# Minibinder edits against a Psittacicella YcgL domain

The target was a YcgL domain-containing protein from Psittacicella.

Target sequence: MLVSVYVTKDSKFFLYVPFNPKFKNNLELYEDIPTEVKAKFKDGRFIKTINIKEKKLVQISNEEEFNQALANNGFYLFKIDESFVEKQIQQHLKTK

Starting binder: NEEEEELREIFEALEEKVEKAEEDNKDFIEKAFDYFVELYQKSRSKIAEEAVRYLLVARLLNQ

The predicted pose of the binder on its target:
Amino acid sequence: MLVSVYVTKDSKFFLYVPFNPKFKNNLELYEDIPTEVKAKFKDGRFIKTINIKEKKLVQISNEEEFNQALANNGFYLFKIDESFVEKQIQQHLKTK
Amino acid sequence: NEEEEELREIFEALEEKVEKAEEDNKDFIEKAFDYFVELYQKSRSKIAEEAVRYLLVARLLNQ
């Protein structure tokens, strides 16, 4: 399954949506996404389209929640919180 | 202040390079991440934090 990934300008939120080649990565064309969610990504950008069968989504600890959000809502919104950032910083410093 | 304005300009240039670079820019992303992590640890700059968050995304999507 192909999924398109968007990020907010401040890099606090990620949005995963089912890939639709007719939309040419234009998030505004996704009618099922609430206006409030799309507004968060107004100043953001498209990153890439990924095949979720081929990648482990390391950012997503609960695959069932991810799959249900895509199926039921047509998108998955993920917040990078401070604890995740600090864990990644400490892991990086450990390998130095 | 001038120091924070300079950091924002550096981050914006970084964002532009990451966005223009195709999917093959793993070394640049790793070096930039190392730089901003150390800067954030020393200064607790909000701009360095934003850069770290951005580069975490770029790293994870390029695995």

All structures, contacts and effects on binding described here came from computation rather than experiment.

## Helix 2 and the end of helix 3

The first mutant carried D34→S in binder helix 2, where the aspartate hydrogen-bonded to target H92. With serine swapped in, the binder was predicted to bind much like the starting design, which remained the baseline. S34 kept the hydrogen bond, so a small polar group seemed sufficient here.

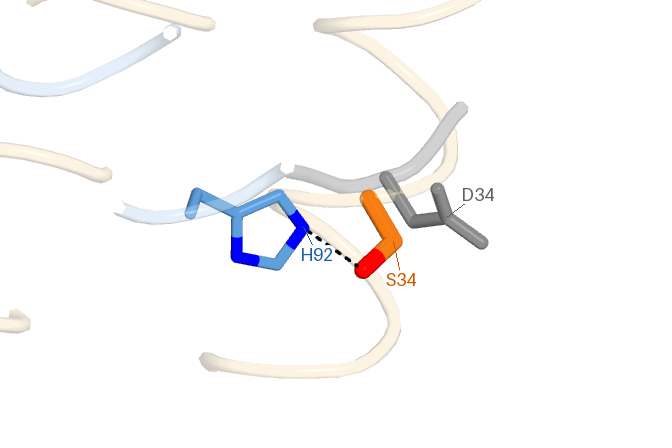
D34→S beside target H92, with the old side chain gray, the new one orange and target residues blue. Here and below, any dashes link polar atoms that lie close in one sampled model; only those that persist from model to model count as bonds in the text.

L61→M changed a leucine near the end of binder helix 3 that packed on target V5 and made a backbone hydrogen bond to K55. The predicted consequence for complex formation was a gain, and this mutant became the baseline. M61 lay against target V5, F14, I47 and K48, and its backbone now bonded to K48. Binder V57 and L60 also reached target V7 and F14, respectively. The longer, flexible methionine probably fitted the hydrophobic face of the target's sheet better than branched leucine.

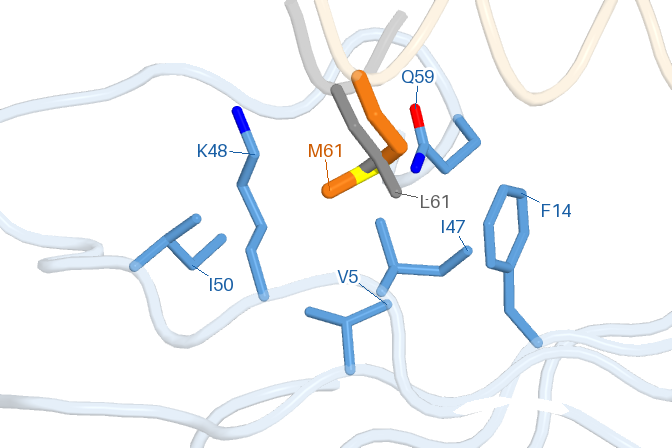
L61→M among target V5, F14, I47, K48, I50 and Q59.

V37→A shortened a helix 2 side chain that rested on target I89. This edit was expected to make binding weaker, and it was dropped. Alanine still touched I89, but binder Y54 and L56 lost their packing on target R45 and V85. Valine's bulk may have helped seat the binder against the target's helix.

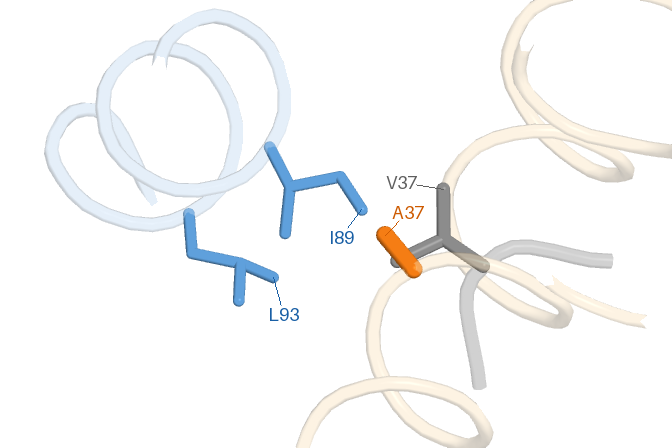
V37→A with target I89 and L93.

In Y40→H/R44→L/L60→M/M61→N, binder Y40 had packed on target I89, L60 on F14 and F84, and M61 on the sheet, while R44 had no steady partner. With these edits, the modelled complex was far less stable. H40 added a hydrogen bond to target E86 and L44 found no partner, but M60 lost F84 and N61 kept only I47 and the backbone bond to K48. Placing a polar amide on the hydrophobic patch was a plausible cause, though it was not tested alone.

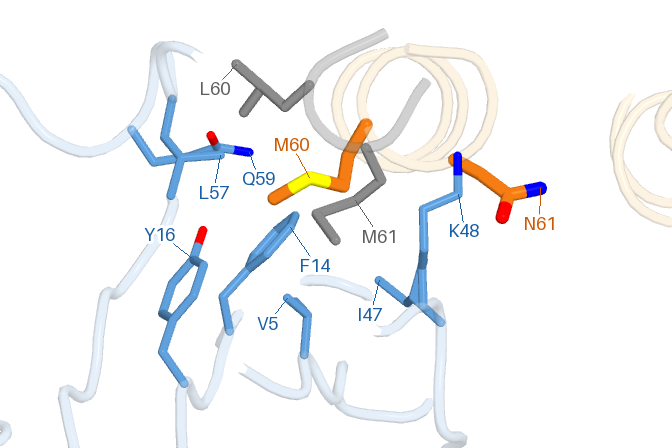
M61→N and L60→M near target V5, F14, I47 and K48, with the old binder laid onto the new pose.

## The middle of helix 3

V52→Y replaced a small binder residue that packed on target I89. Engineered into the baseline, it loosened predicted binding. The tyrosine lay on target V85 instead, while binder Y40 lost I89 and R53 lost its packing on S11 and V85. The ring was probably too large to fit without displacing its neighbours.

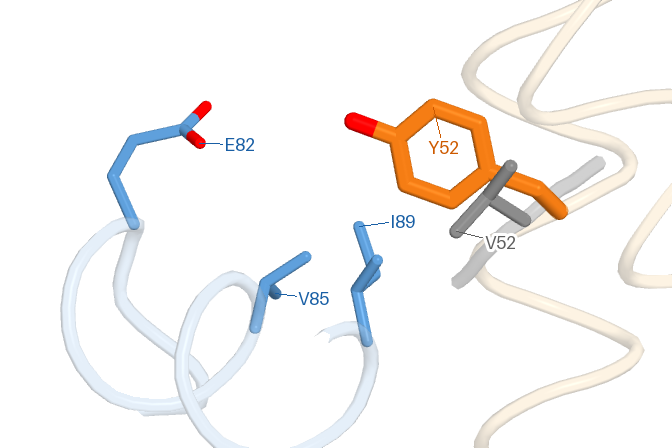
V52→Y with target E82, V85 and I89.

Q41→M/R53→V/Y54→S came next. Binder Q41 had only grazed the target's helix, and Y54 had leaned on target R45. R53 had hydrogen-bonded to the backbone of target S11 and I80 and packed on S11, K12 and V85. The edits rendered the binder less sticky in the model. M41 reached target L93, but V53 kept only V85 and S54 had no steady contact. The two shortened side chains likely gave up more than the methionine added.

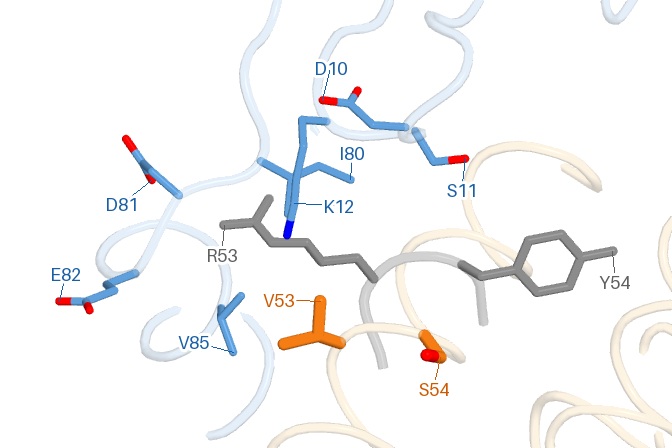
R53→V and Y54→S near target S11, K12, I80 and V85.

## The edge of helix 2 and the outer surface

R44→Y altered a binder loop residue with no steady target contact. With tyrosine swapped in, predicted binding matched the baseline, which was retained. Y44 also made no lasting contact, suggesting that the position lay outside the interface proper.

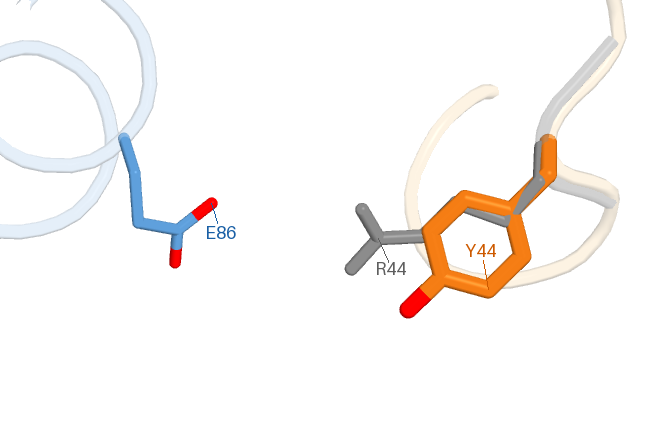
R44→Y near target E86.

E5→R/E15→K/Q41→L combined two charge reversals in binder helix 1, both at residues without target contacts, with a change to the glutamine that brushed target E86, I89, Q90 and L93. The computed effect on complex formation was a gain, and all three edits entered the baseline. L41 packed on target I89, while R5 and K15 stayed free. Covering the helix's nonpolar face with leucine was the most direct explanation, but the added positive charge could also have contributed.

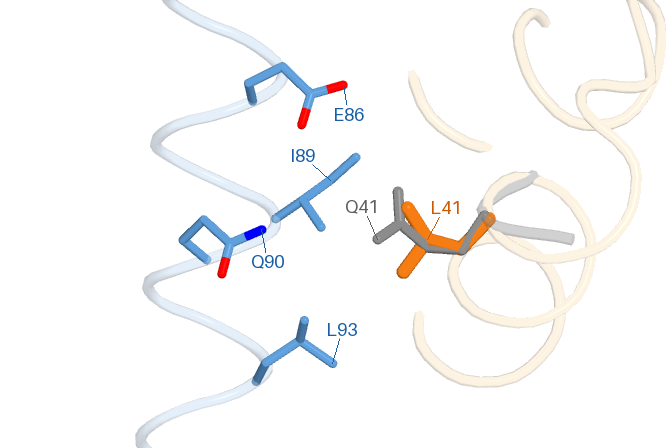
Q41→L with target E86, I89, Q90 and L93.

K31→D reversed the charge of a helix 2 residue that had no steady contact with the target. Adding it was expected to leave binding about the same, and it was not kept. The aspartate was equally out of reach, which probably explained the tolerance.

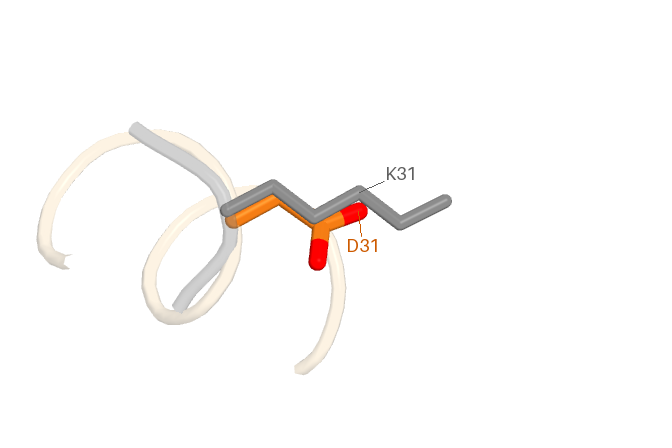
K31→D, with no target residue close enough to be drawn.

## Helix 3 and the target's sheet

In E19→P/E30→R/E38→Q/V57→N, binder E19 and E30 had lightly touched target R45 and H92, respectively. E38 had formed a salt bridge with target K96, and V57 had packed on V7 and F14. Once the binder acquired these edits, the complex was predicted to be far less stable. Q38 could not keep the salt bridge, and N57 put a polar group against target V7, F14 and I47. Proline may also have disturbed helix 1, so several causes were possible.

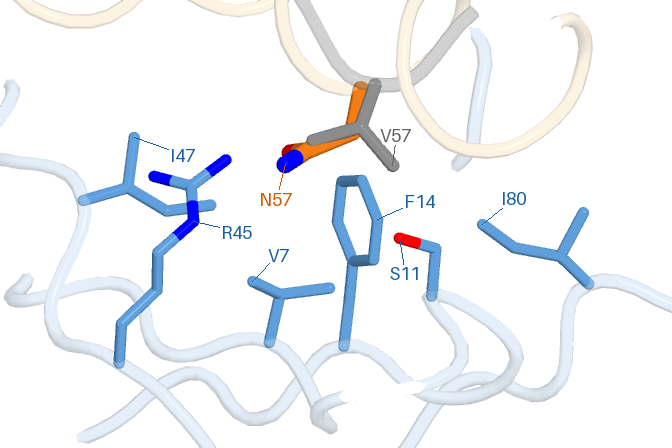
V57→N near target V7, F14 and I47.

V37→D/R44→E/Y54→L/L60→F replaced binder V37 on target I89, R44 at the fringe of E86, Y54 on R45, and L60 on F14, Q59 and F84. Built into the baseline, the set greatly loosened modelled binding. F60 moved onto target V5, F14, I47, K48 and I50, and binder M61 lost V5. L54 lost target R45, and D37 held a charge against I89. The ring's broad contacts apparently could not offset these other changes.

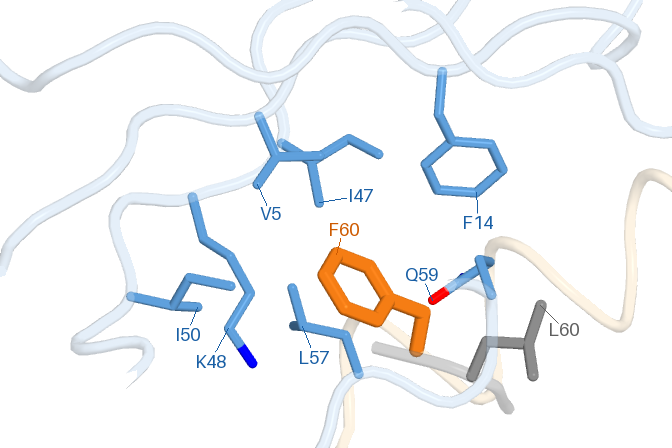
L60→F among target V5, F14, I47, K48 and I50.

E30→D/D34→N/V57→I was more conservative. Binder E30 had skimmed target H92, D34 had bonded to H92 and by now formed a salt bridge with K96, and V57 had sat on V7 and F14. The mutant was predicted to be less sticky toward the target. D30 had no steady contact, N34 traded the salt bridge for a hydrogen bond, and I57 added target I47. Binder R53 lost its bond to target S11. The lost charge pair or crowding by isoleucine could have been responsible.

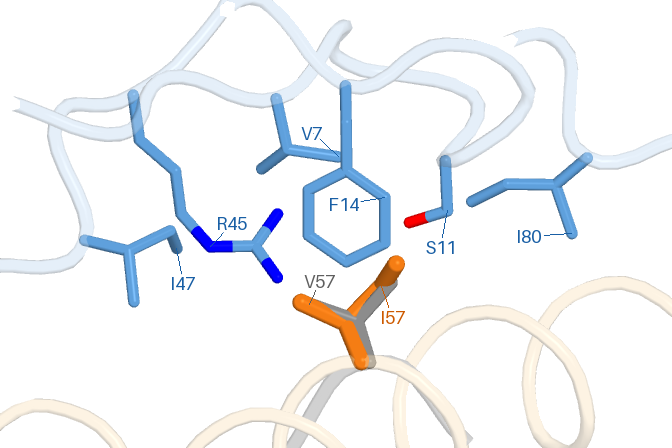
V57→I near target V7, F14 and I47.

## Binder positions 53 and 54

E38→A/R44→N/R53→V removed binder E38's salt bridge to target K96, R44's slight contact with E86, and the arginine that bonded to the S11 and I80 backbone. With these swapped in, the design ended up a far weaker predicted binder. A38 and N44 had no steady partners, and V53 merely packed on target S11 and V85. Losing polar anchors at two separate sites was the likely cost.

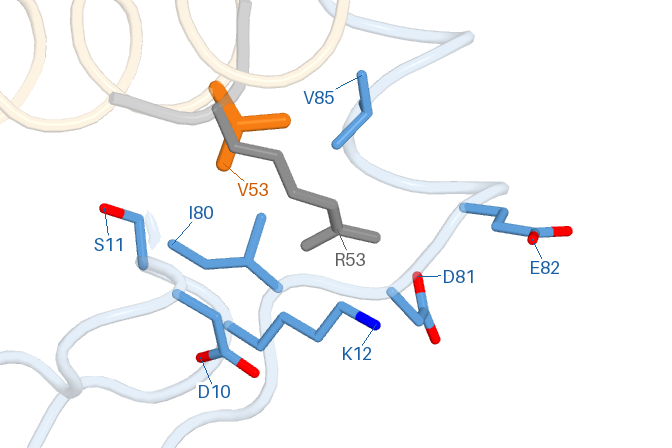
R53→V near target S11, K12, I80 and V85.

F33→M/R53→W/R59→K put a large ring in place of the same arginine. Binder F33 had packed on target H92, which R59 had only grazed. The predicted consequence for complex formation was a large loss. M33 kept H92, and K59 made no steady contact. W53 spread over target S11, K12, I80, E82 and V85 without the backbone hydrogen bonds, and binder V37 and Y40 came off I89. Together with the valine mutants, this suggested that packing could not replace arginine's hydrogen bonds, though position 53 was never edited alone.

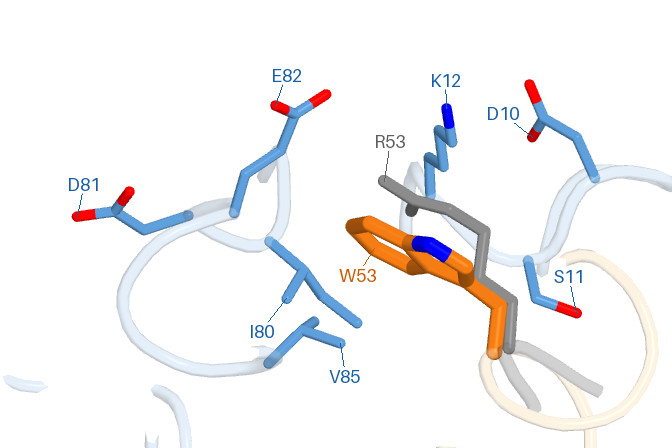
R53→W near target S11, K12, I80, E82 and V85.

Y54→I singled out the binder tyrosine that lay against target R45. On its own, the edit was expected to make binding weaker. Isoleucine lost R45 and only brushed target S11. A flat aromatic ring probably suited the arginine better than a shorter side chain, consistent with the earlier serine and leucine, which had also lost that contact.

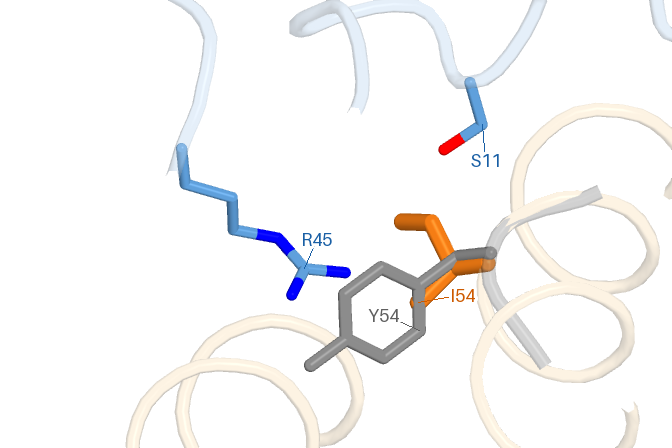
Y54→I with target S11 and R45.

## The rim of the interface

E38→D shortened the binder acid that paired with target K96. With this edit, the modelled complex was about as stable as before, and the baseline was unchanged. D38 preserved the salt bridge, presumably because the flexible lysine could reach either acid.

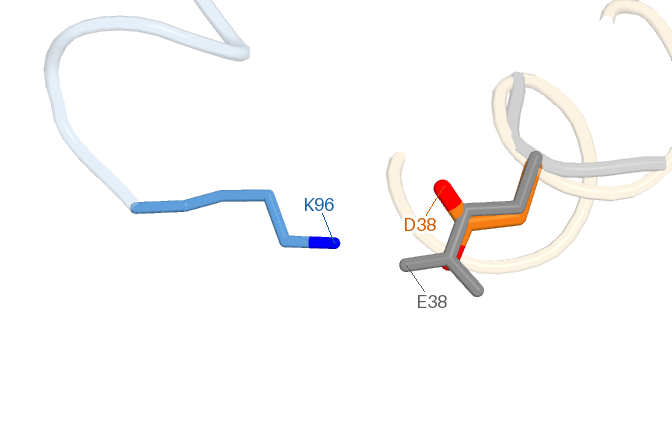
E38→D with target K96.

In E19→A/Y40→E/L60→E, binder E19 had been in light contact with target R45, Y40 had covered I89, and L60 had packed on F14, Q59 and F84. Engineered into the baseline, the edits loosened predicted binding. A19 grazed target I47, and E40 had no steady contact. E60 turned to the target loop at L57, V58 and Q59, hydrogen-bonding to the latter two, while binder R53 lost its backbone bonds and Y54 left target R45. The new polar contacts apparently did not repay the lost anchors and hydrophobic packing.

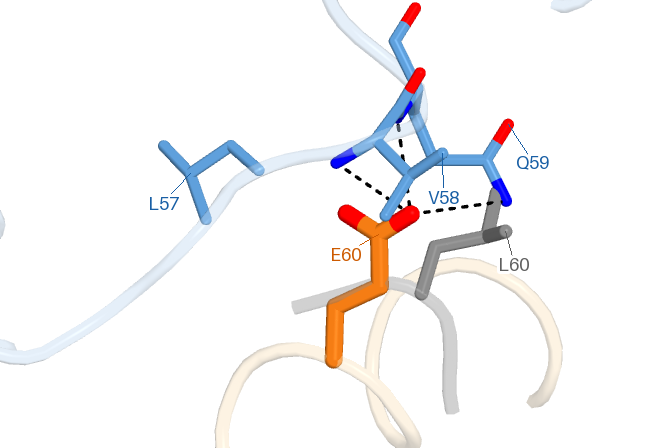
L60→E with target L57, V58 and Q59, with the old binder laid onto the new pose.

E30→Q/R59→K/L60→F/Q63→M changed the same leucine along with three marginal residues: binder E30 and R59 near target H92, and Q63 near K55 and V58. The mutant was computed to be far less sticky. F60 packed on target F14, V58, Q59, F84 and Q88, while K59 and M63 had no steady contacts. Binder L56 lost target F84, and R53 lost its bond to S11. The ring may have crowded its neighbours, but the contacts did not explain so large a drop.

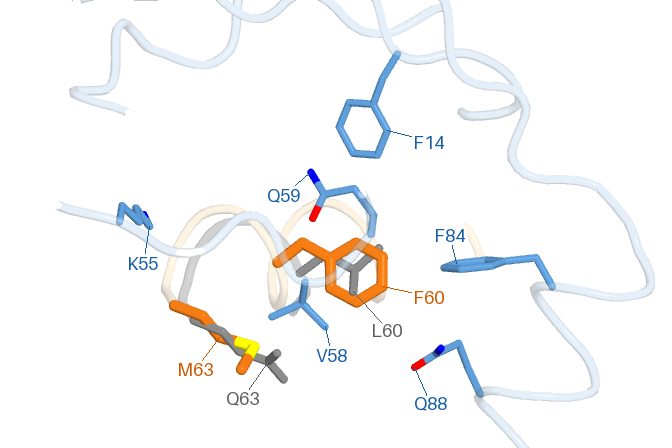
L60→F and Q63→M near target F14, K55, V58, Q59, F84 and Q88.

In A32→N/F33→Y/E49→F/A58→S, binder A32 and A58 had no steady contacts, F33 had packed on target H92, and E49 had sat close to the like-charged target E82. With these swapped in, the design ended up a stronger predicted binder and became the baseline. F49 packed on target E82 and V85, Y33 stayed on H92, and N32 and S58 remained free. Binder Y40 gained a hydrogen bond to target E86, although R53 lost its bond to S11. Replacing charge repulsion with packing was the likeliest benefit, but no mutant isolated it.

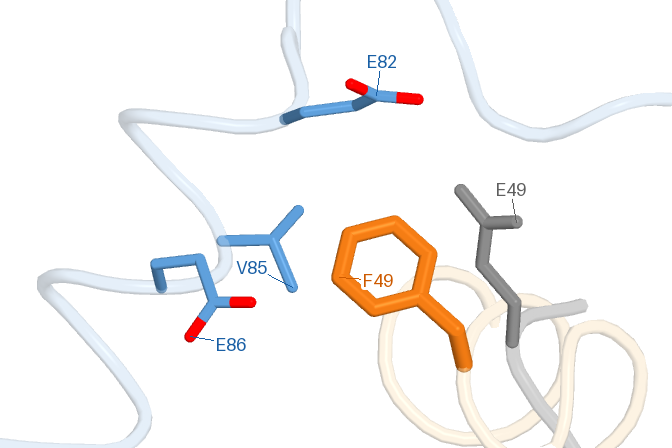
E49→F with target E82, V85 and E86.

## What the target wanted from a binder

The best design carried E5→R/E15→K/A32→N/F33→Y/Q41→L/E49→F/A58→S/L61→M. It was predicted to bind far better than the starting design, with a confidently modelled interface.

Final binder: NEEERELREIFEALKEKVEKAEEDNKDFIEKNYDYFVELYLKSRSKIAFEAVRYLLVSRLMNQ

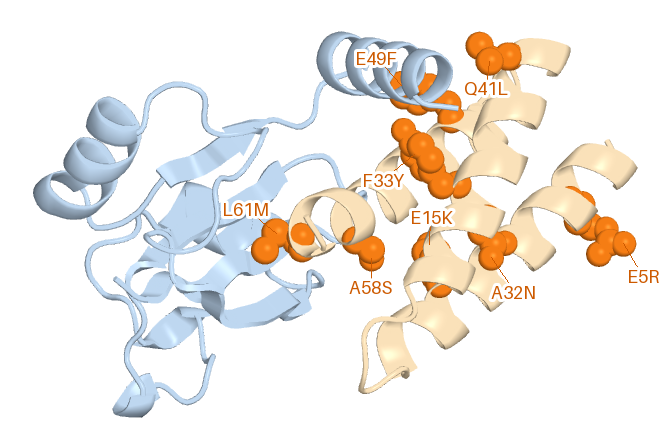
The whole final complex, with the target pale blue, the binder pale orange and side chains that differ from the start as orange spheres.

The predictions favored nonpolar side chains of the right size on two target surfaces. On the sheet around target V5, V7, F14 and I47, these were binder V57, L60 and M61, with the methionine supported by a single edit. Along the helix from target E82 to L93, they were the compact binder V37 and V52, surrounded by Y40, L41, F49 and L56.

Around that core, the predictions favored an arginine at binder position 53 to bond to the target backbone at I80, and a tyrosine at 54 against target R45. Near target H92 and K96, the preferred designs had an aromatic at binder 33, a hydrogen-bonding group at 34 and acids within reach of the lysine. Binder positions 31 and 44 tolerated the single edits tried.

The single edits argued against shrinking binder V37, enlarging V52 or removing the ring at 54. Combined edits suggested, less firmly, avoiding polar groups on the hydrophobic patches, phenylalanine at binder 60, replacement of binder R53, and an acid facing target E82.